Student: The target is a cyanobacterial nitrate reductase delta subunit, or possibly one domain of it, and the binder is an antibody Fv.

Target sequence: MNLFSRQKADPQKIQTIKTWIGETFHLPSDIPISISQLTCTEPGCPPIETVISIMKTSTETYKIHKAVEEIQYHDISQLKN

Starting design: VH: EVKLEESGGGLVQPGGSMKLSCAASGFTFSYYYFDWVRQSPEKGLEWVAEIRSKASNYAIHYAESVKGRFTVSRDDSKSSVYLQMNSLRAEDTGIYYCSGANLGYWGQGTLVTVSA VL: QVVLTQSPGIMSASPGEKVTITCSASSSVDDMYWFQQKPGTSPKLWIYSTNKLASGVPARFRGSGSGTSYSLTISRMEAEDAATYYCQQYDDDSATFGGGTKLEIK

Predicted starting complex, target first:
């Protein structure tokens, strides 16, 4: 394991974000939601961001320029503008 | 297997009160919001109330037609949603459904009849 | 308060015919949801997020639309599709249903 590998997000925070997404987008409970944090230590890489994938009959992807642990309710509720 | 079961309906006089219950099983109750939806021949389907998850601080919304008269609540420890209906009117007559897991599942409904 | 107007109120179709049911919103909405209900049963979520089929819904169904105009289409009517279809929208703190379209088989 690379000692500089990205830290895993708190599972409870992940579930909270998934709950907010389901409520905001009014999704049936059987729709998978994937939440990934992109971090890069190499020069020229984009900053930390969270990628949310909603796997309906086609996948819809959203990006938030925050680490998972920094995401708040309004970051999710604003995605459906 | 997901199940939602409404209960508590019946006959009530105008101005009366009634409390409906919805018992849920087969999924993690605390993750999801729930709605009450009613149906009558005159109005078809009519949304009544919503109660959101603990993660959303149990936020509650009501249809204008019931605001001030109806109170939705939930008890996550009993996997149950409730609808307290006060000051009932004839136009509140209908089949009341509990819809859960973000409208993905519906109970069979419970009949409320408001009649003198 | 968004009012949803469905058209037609009642219609009949022969097996194999294309069916289109419309839902018109009084103001712009973000998405449309559709429910199927057969006599003596509860509504079932049929289409969510405007154009995504709920689990178990046949591929002959299609949802489409944006803004104030939405539709549910059945490419080739089957006898089992006879039912009442309701559209629904969510806004920030409420939801409304259309009046329903009763679809009968000839």
């Amino acid at each position: 394991m690379n000692l500089f590998s990205r830290q895993k997000a708190d599972p409870q925070k992940i579930q909270t974000i998934k709950t907010w997404i389901g409520e905001t987008f009014h999704l049936p409970s059987d729709i998978p939601i994937s939440i990934s944090q992109l971090t890069c230590t190499e020069p020229g890489c984009p900053p930390i961001e969270t990628v949310i994938s909603i796997m309906k009959t086609s996948t819809e992807t959203y990006k938030i320029h925050k680490a998972v642990e920094e995401i708040q309710y309004h970051d999710i509720s604003q995605l459906k503008n | 297997e997901v199940k939602l079961e409404e209960s508590g309906g019946g006959l009530v006089q105008p101005g009366g009160s009634m409390k409906l219950s919805c018992a849920a099983s087969g999924f993690t109750f605390s993750y999801y919001y729930f709605d009450w939806v009613r149906q009558s021949p005159e109005k078809g389907l009519e949304w009544v109330a919503e109660i959101r998850s603990k993660a959303s601080n149990y936020a509650i919304h009501y249809a204008e037609s019931v605001k001030g008269r109806f109170t939705v609540s939930r008890d996550d420890s009993k996997s149950s949603v409730y609808l307290q209906m006060n000051s009932l009117r004839a136009e509140d007559t209908g089949i009341y459904y509990c819809s859960g897991a973000n409208l993905g599942y519906w109970g069979q409904g419970t009949l409320v009849t408001v009649s003198a | 308060q968004v009012v949803l107007t469905q058209s037609p109120g009642i219609m009949s179709a022969s097996p194999g015919e294309k069916v289109t049911i419309t839902c018109s919103a009084s103001s712009s909405v973000d998405d449309m949801y559709w429910f199927q209900q057969k006599p003596g049963t509860s509504p079932k979520l049929w289409i969510y997020s405007t154009n995504k089929l709920a689990s178990g819904v046949p591929a002959r169904f299609r949802g489409s639309g944006s803004g104030t105009s939405y539709s549910l289409t059945i490419s080739r009517m089957e006898a089992e599709d006879a039912a009442t279809y309701y559209c629904q929208q969510y806004d920030d703190d409420s939801a409304t249903f259309g009046g329903g379209t009763k679809l009968e088989i000839k």

Numbering runs sequentially along each chain. Where is the site?

Tutor: It covers the target's helix from Gln15 to Phe25, the following loop from His26 to Ile31, and patches around Lys56, Tyr73 and Lys80. All structures and binding changes here come from a prediction model, not from measurement.

Student: The first step is heavy Ala101Leu/heavy Asn102Phe/light Leu53Tyr. Ala101 grazes the target's Leu27 to Ser29, Asn102 hydrogen-bonds to the target's Leu27 backbone, and Leu53 has no steady contact.

Tutor: This is predicted to bind much more weakly, with no reliable pose. Crowding or a lost hydrogen bond could be responsible.

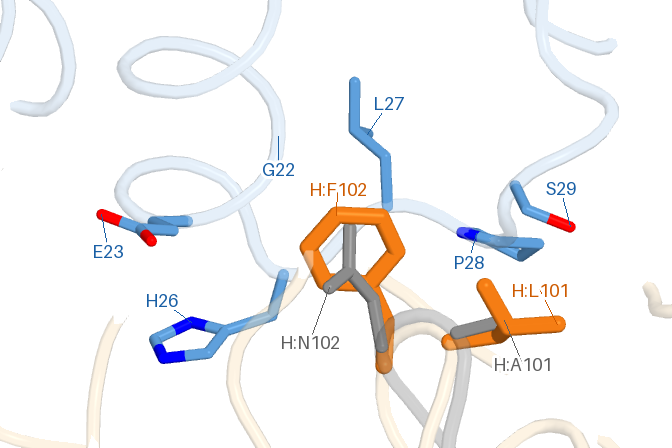
Heavy Asn102Phe/Ala101Leu near target His26 to Ser29, with old side chains gray, new ones orange and target residues blue. In every panel, a dashed line is a polar contact in that particular model; only those that persist from model to model count as bonds in the text.

Student: What about heavy Tyr31Ser/Ala55Ser/Ala101Leu? Tyr31 rests on target Gln15, while Ala55 lies against target Thr19 and bonds through its backbone to target Trp20.

Tutor: It is expected to reduce affinity sharply, and the binder cannot be confidently placed. Ala101Leu recurs, but any of the three might contribute.

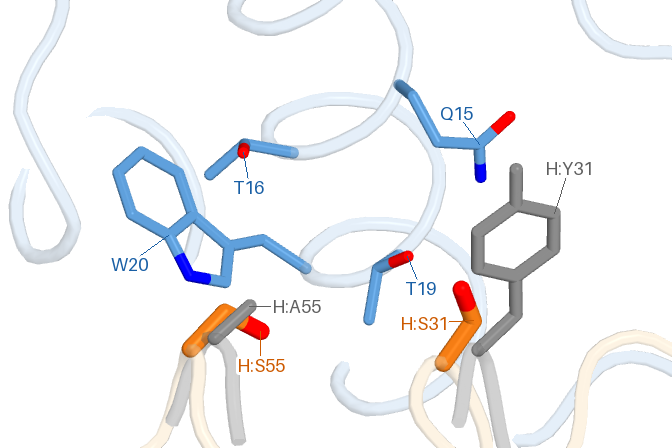
Heavy Ala55Ser/Tyr31Ser, overlaid on the earlier pose, near target Gln15, Thr19 and Trp20.

Student: Heavy Ser56 hydrogen-bonds to target Glu23. How does Ser56Met fare?

Tutor: It is predicted to destabilize the complex, leaving the pose uncertain. Methionine cannot replace that hydroxyl, which may matter in this setting.

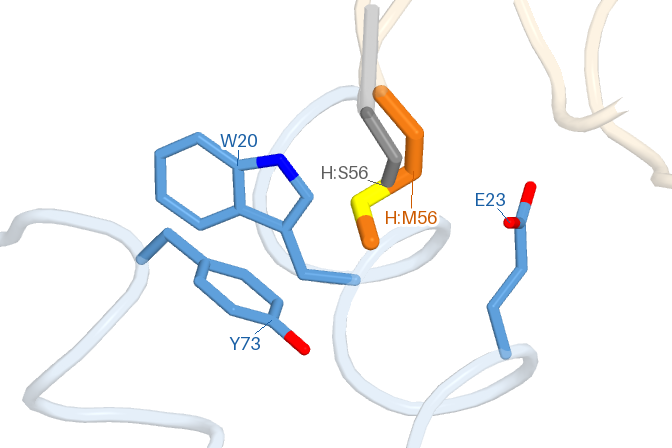
Heavy Ser56Met beside target Trp20, Glu23 and Tyr73.

Student: And heavy Ala101Gly, where alanine only brushes the target loop?

Tutor: Predicted binding is far weaker, with no dependable pose. Such faint contacts don't explain it; perhaps alanine helps shape CDR-H3.

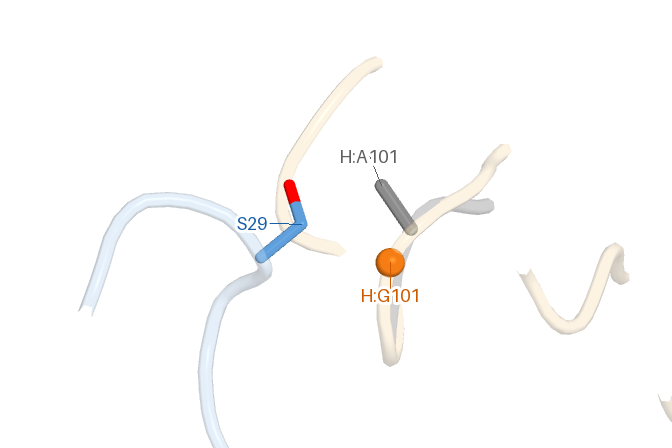
Heavy Ala101Gly near target Ser29.

Student: Heavy Tyr31Arg replaces the ring lying on target Gln15.

Tutor: That is expected to reduce affinity greatly, and no clear pose emerges. A flexible, charged side chain may cover the helix less well than a flat ring.

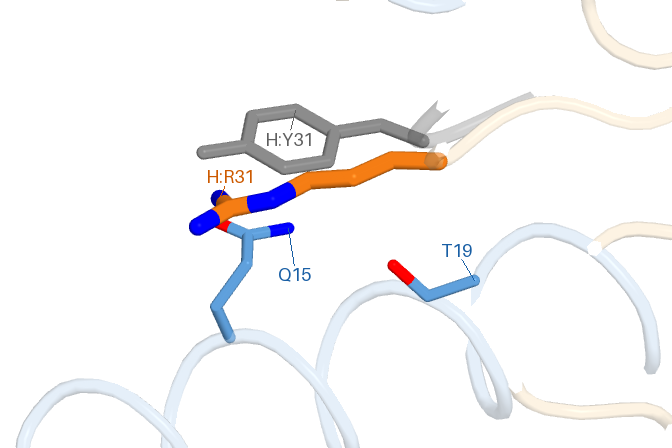
Heavy Tyr31Arg, overlaid on the earlier pose, near target Gln15 and Thr19.

Student: Next is heavy Tyr33Trp/light Tyr33Met/light Leu53Thr. Both tyrosines touch target His26. The heavy one also meets target Glu23, and the light one bonds to the target's Phe25 backbone. Leu53 has no regular partner.

Tutor: The set is predicted to destabilize the complex severely, with no trustworthy placement. Changing both rings around that histidine is a plausible cause.

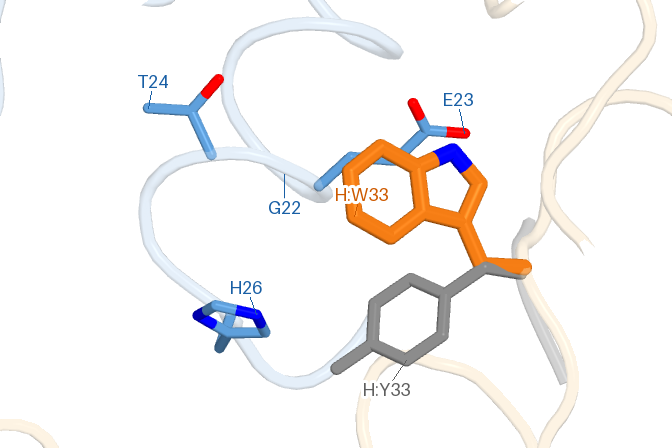
Heavy Tyr33Trp, overlaid on the earlier pose, near target Glu23 and His26.

Student: Heavy Asn102His changes the amide that bonds to the target's Leu27 backbone.

Tutor: It is predicted to bind more weakly, and its pose is unresolved. Histidine can hydrogen-bond too, but its ring may not fit the same geometry.

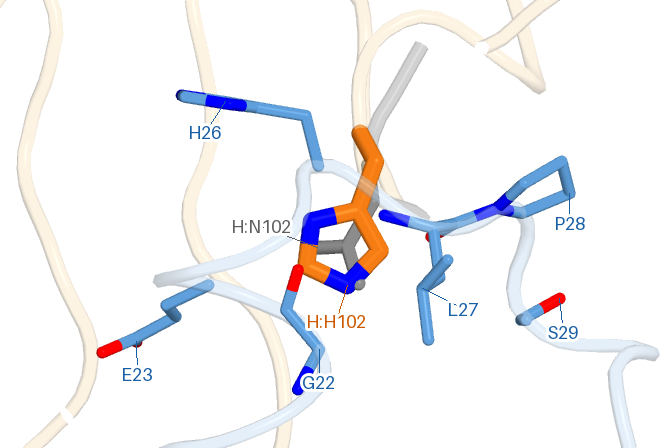
Heavy Asn102His near target Gly22, His26 and Leu27.

Student: Consider heavy Tyr33Arg/Ser56Met/Gly104Ser. Tyr33 touches target Glu23 and His26, Ser56 bonds to that glutamate, and Gly104 has no steady contact.

Tutor: This is expected to enhance affinity and becomes the working design. Arg33 retains only the Glu23 contact, Met56 nestles against target Trp20, Glu23 and Tyr73, and Ser104 skims target Pro28 and Ser29. Heavy Tyr105 also bonds to Ser29, while light Ser49 loses its bond to target Lys56. Methionine suits an aromatic patch, but Ser56Met alone was unfavorable, so context seems to matter.

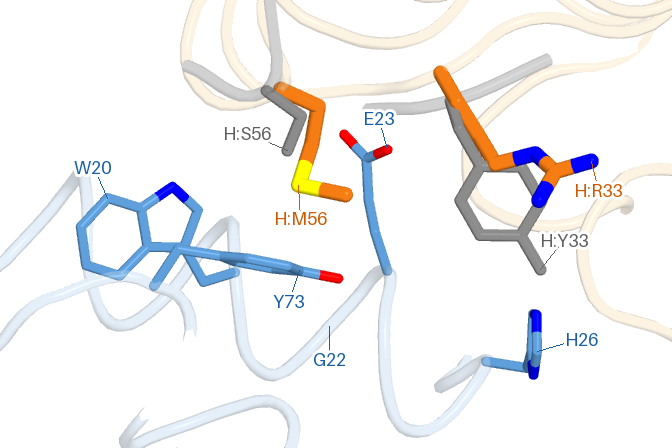
Heavy Ser56Met/Tyr33Arg near target Trp20, Glu23, His26 and Tyr73.

Student: With heavy Arg33 against target Glu23, what does Arg33Asn do?

Tutor: Much weaker binding is predicted, without a convincing pose. Asparagine may be too short to reach where arginine and tyrosine do.

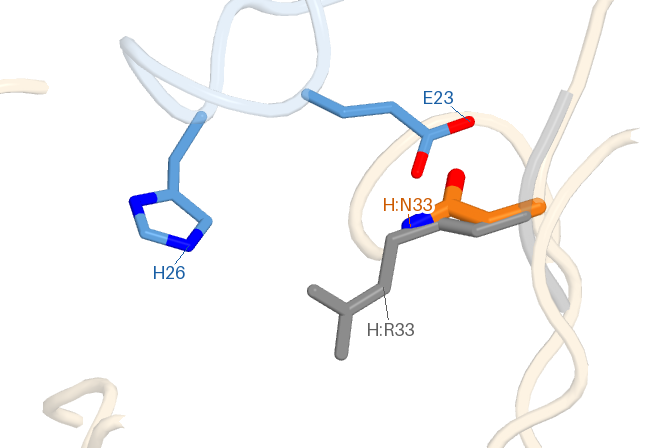
Heavy Arg33Asn near target Glu23 and His26.

Student: How about heavy Ala55Trp/Asn102Thr? Ala55 adjoins target Thr19 and Trp20. Asn102 now bonds to the backbone of target Gly22 and Leu27 and touches His26.

Tutor: The pair is predicted to destabilize the complex strongly, leaving no reliable pose. Tryptophan could crowd the helix, and threonine could miss those backbone bonds.

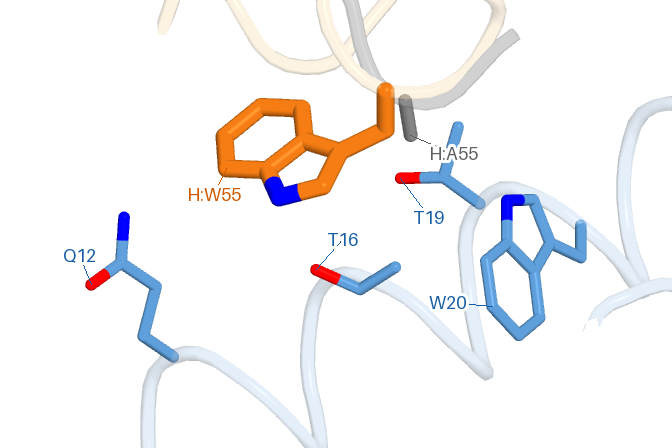
Heavy Ala55Trp near target Thr16, Thr19 and Trp20.

Student: Heavy Asn102Ser/light Tyr48Ile alters that same amide, plus a framework ring lying on target Pro28, Ile31 and Lys56.

Tutor: It is expected to reduce affinity. Ser102 only grazes the target, while Ile48 keeps Pro28 and Ile31 but trades Lys56 for Asp30. Light Asp31 gains a salt bridge to target Lys56, apparently too little to offset the lost backbone bonds and ring.

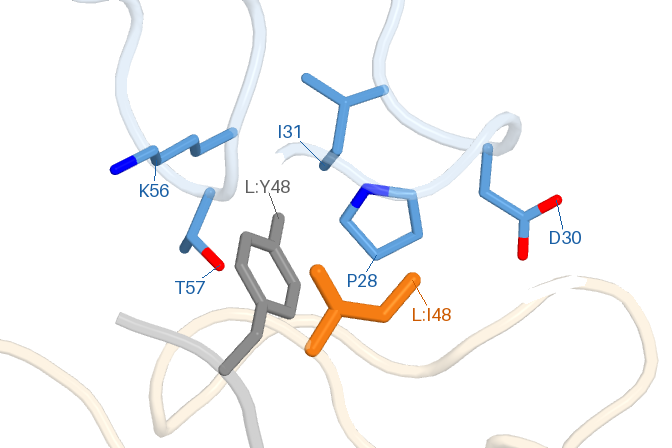
Light Tyr48Ile near target Pro28, Asp30, Ile31 and Lys56.

Student: Then light Tyr48Phe/Ser55Leu/Tyr90Arg. Tyr48 has those same partners, Ser55 brushes target Asp30, and Tyr90 leans on target His26.

Tutor: This is predicted to bind far more weakly, with placement uncertain. Swapping a ring for a charge beside the histidine is one suspect, though nothing isolates it.

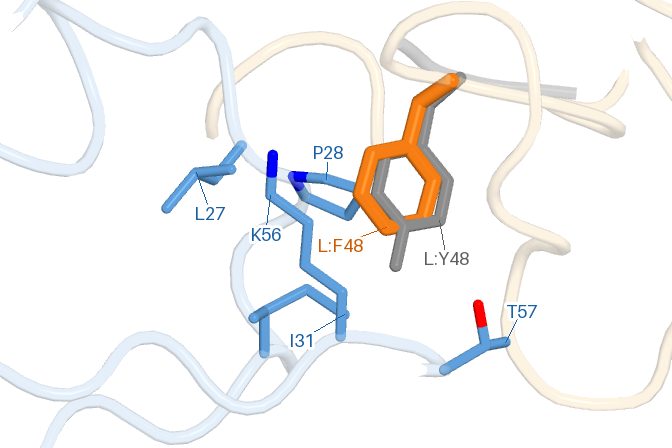
Light Tyr48Phe near target Pro28, Ile31 and Lys56.

Student: What of heavy Ser53Arg/light Tyr48Asp/light Lys52Gly? Ser53 bonds to target Glu23 through both backbone and hydroxyl. Tyr48 covers target Pro28 and Ile31 and, like Lys52, touches target Lys56.

Tutor: It is expected to reduce affinity steeply, and no firm pose appears. Aspartate probably suits that nonpolar patch poorly, and arginine removes the hydroxyl.

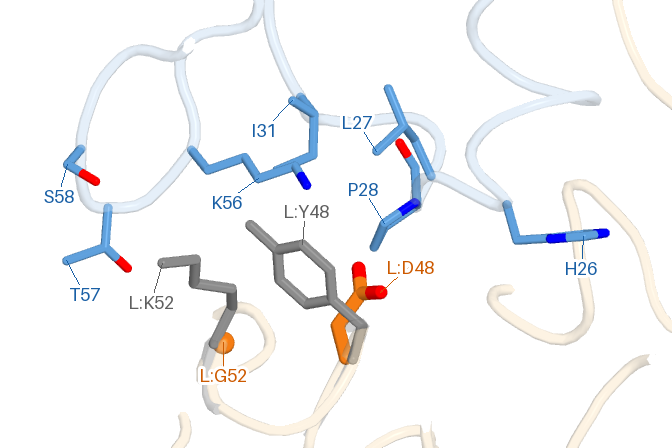
Light Tyr48Asp/Lys52Gly, overlaid on the earlier pose, near target Pro28, Ile31 and Lys56.

Student: Now heavy Asn102Val/heavy Ser104Gln/light Ser55Lys. Asn102 holds the target backbone, Ser104 skims target Pro28 and Ser29, and Ser55 grazes target Asp30.

Tutor: These are predicted to destabilize the complex. Gln104 touches Pro28 and bonds to Ser29, but light Lys55 hardly reaches Asp30. Val102 keeps only the His26 contact, and its inability to make side-chain hydrogen bonds may outweigh glutamine's gains.

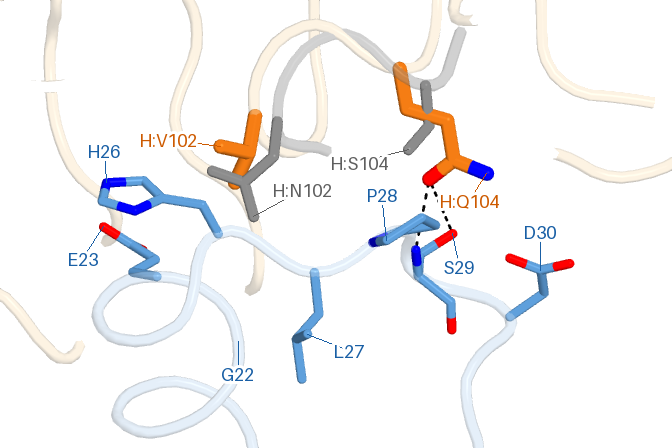
Heavy Asn102Val/Ser104Gln near target Gly22 and His26 to Ser29.

Student: In heavy Arg33Tyr/Leu103Ile, the arginine touches target Glu23 and the leucine has no steady partner.

Tutor: This is predicted to bind much more tightly and becomes the working design. The restored Tyr33 lies against target Glu23 and His26, now hydrogen-bonding to the histidine, and Ile103 reaches target Pro28. Heavy Arg52 bonds to the Glu23 backbone, heavy Ser104 takes over Ser29 from Tyr105, and light Ser49 regains its bond to target Lys56. Either substitution could drive the gain.

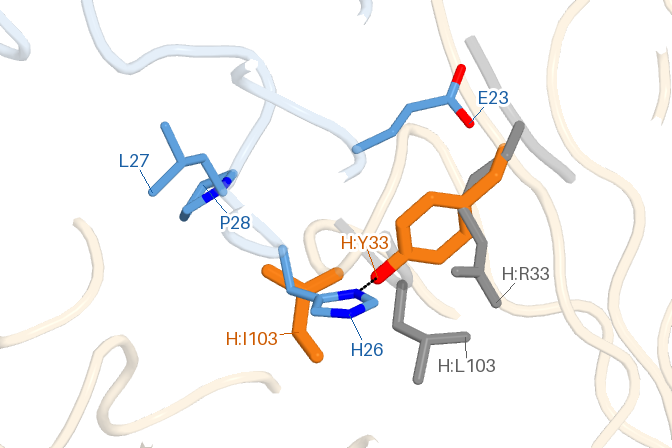
Heavy Arg33Tyr/Leu103Ile near target Glu23, His26 and Pro28.

Student: Light Lys52 lies against target Lys56 and bonds to target Ser58. What happens with Lys52Ser?

Tutor: It is expected to enhance affinity, so it joins the working design. Ser52 only brushes target Lys56 and Thr57, and light Ser49 loses its bond again. However, light Tyr48 reaches target Leu27, and the light Leu53 backbone bonds to Thr57. Removing a long positive side chain beside another lysine may let the surfaces settle closer.

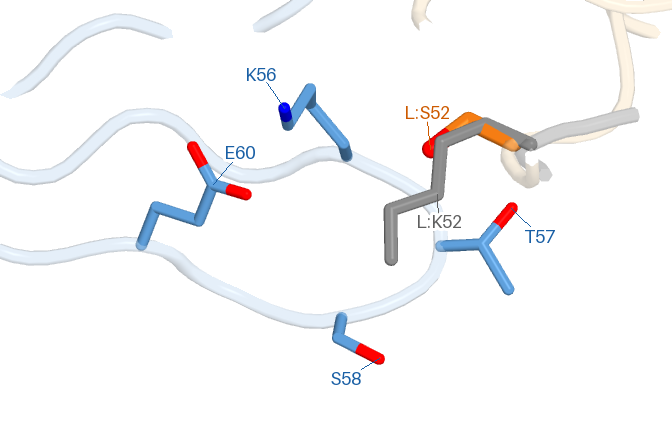
Light Lys52Ser near target Lys56, Thr57 and Ser58.

Student: And heavy Ser53Arg/light Asp31Glu? Ser53 bonds to target Glu23, and Asp31 forms a salt bridge with target Lys80.

Tutor: The pair is predicted to destabilize the complex greatly, with no credible pose. Both variants carrying Ser53Arg fare badly, suggesting that opposite charge cannot replace a snug hydroxyl, though it never appears alone.

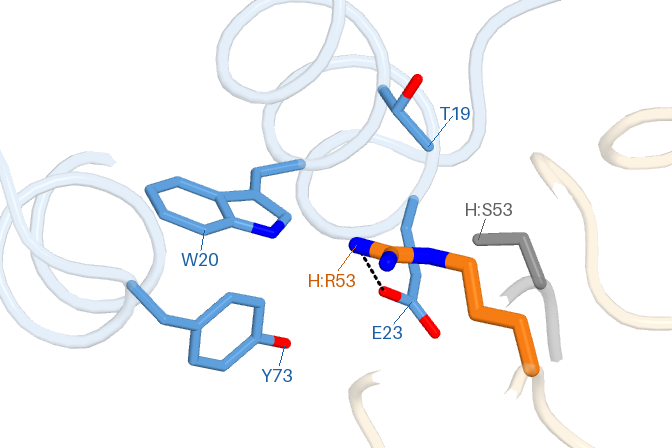
Heavy Ser53Arg near target Trp20, Glu23 and Tyr73.

Student: What about heavy Tyr33Phe/Ala55Leu/Ile103Ala? Tyr33 touches target Glu23 and bonds to His26, Ala55 meets target Thr19 and Trp20, and Ile103 rests on target Pro28.

Tutor: It is predicted to bind much more weakly. Phe33 keeps the packing without the hydrogen bond, and Ala103 loses Pro28. Leu55 adds target Thr16 and heavy Arg52 bonds to His26, but these apparently fail to compensate.

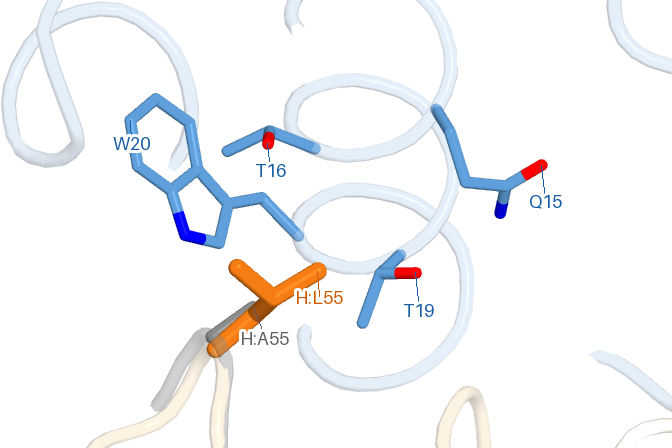
Heavy Ala55Leu near target Thr16, Thr19 and Trp20.

Student: Which design comes out best?

Tutor: The one carrying heavy Ser56Met/Leu103Ile/Gly104Ser and light Lys52Ser, with heavy Tyr33 restored. It has a confidently modelled interface and is predicted to bind far more tightly than the start.

Final design: VH: EVKLEESGGGLVQPGGSMKLSCAASGFTFSYYYFDWVRQSPEKGLEWVAEIRSKAMNYAIHYAESVKGRFTVSRDDSKSSVYLQMNSLRAEDTGIYYCSGANISYWGQGTLVTVSA VL: QVVLTQSPGIMSASPGEKVTITCSASSSVDDMYWFQQKPGTSPKLWIYSTNSLASGVPARFRGSGSGTSYSLTISRMEAEDAATYYCQQYDDDSATFGGGTKLEIK

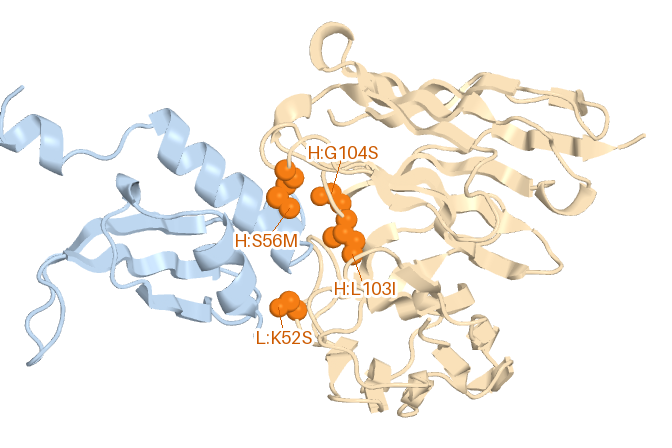
The final complex, with the target pale blue, the binder pale orange and side chains differing from the start as orange spheres.

Student: So what does this target want from a binder?

Tutor: The predictions favor surrounding target Glu23 with heavy Arg52 for a salt bridge, Ser53 for hydrogen bonds and, in this background, Met56, which also covers target Trp20 and Tyr73. They favor tyrosines around target His26, at heavy 33, light 33 and light 90, and one at heavy 31 against target Gln15.

Along the target loop, they favor heavy Asn102 for the exposed backbone, nonpolar heavy Ile103 and light Tyr48 on Pro28, and polar heavy Ser104 at Ser29. Light Asp31 pairs with target Lys80, and a small, neutral residue at light 52 suits target Lys56.

They discourage replacing heavy Asn102, Tyr31 or Ala101, shortening heavy 33 to asparagine, and adding bulk at heavy 53 or 55, though those last two warnings rest on combined substitutions.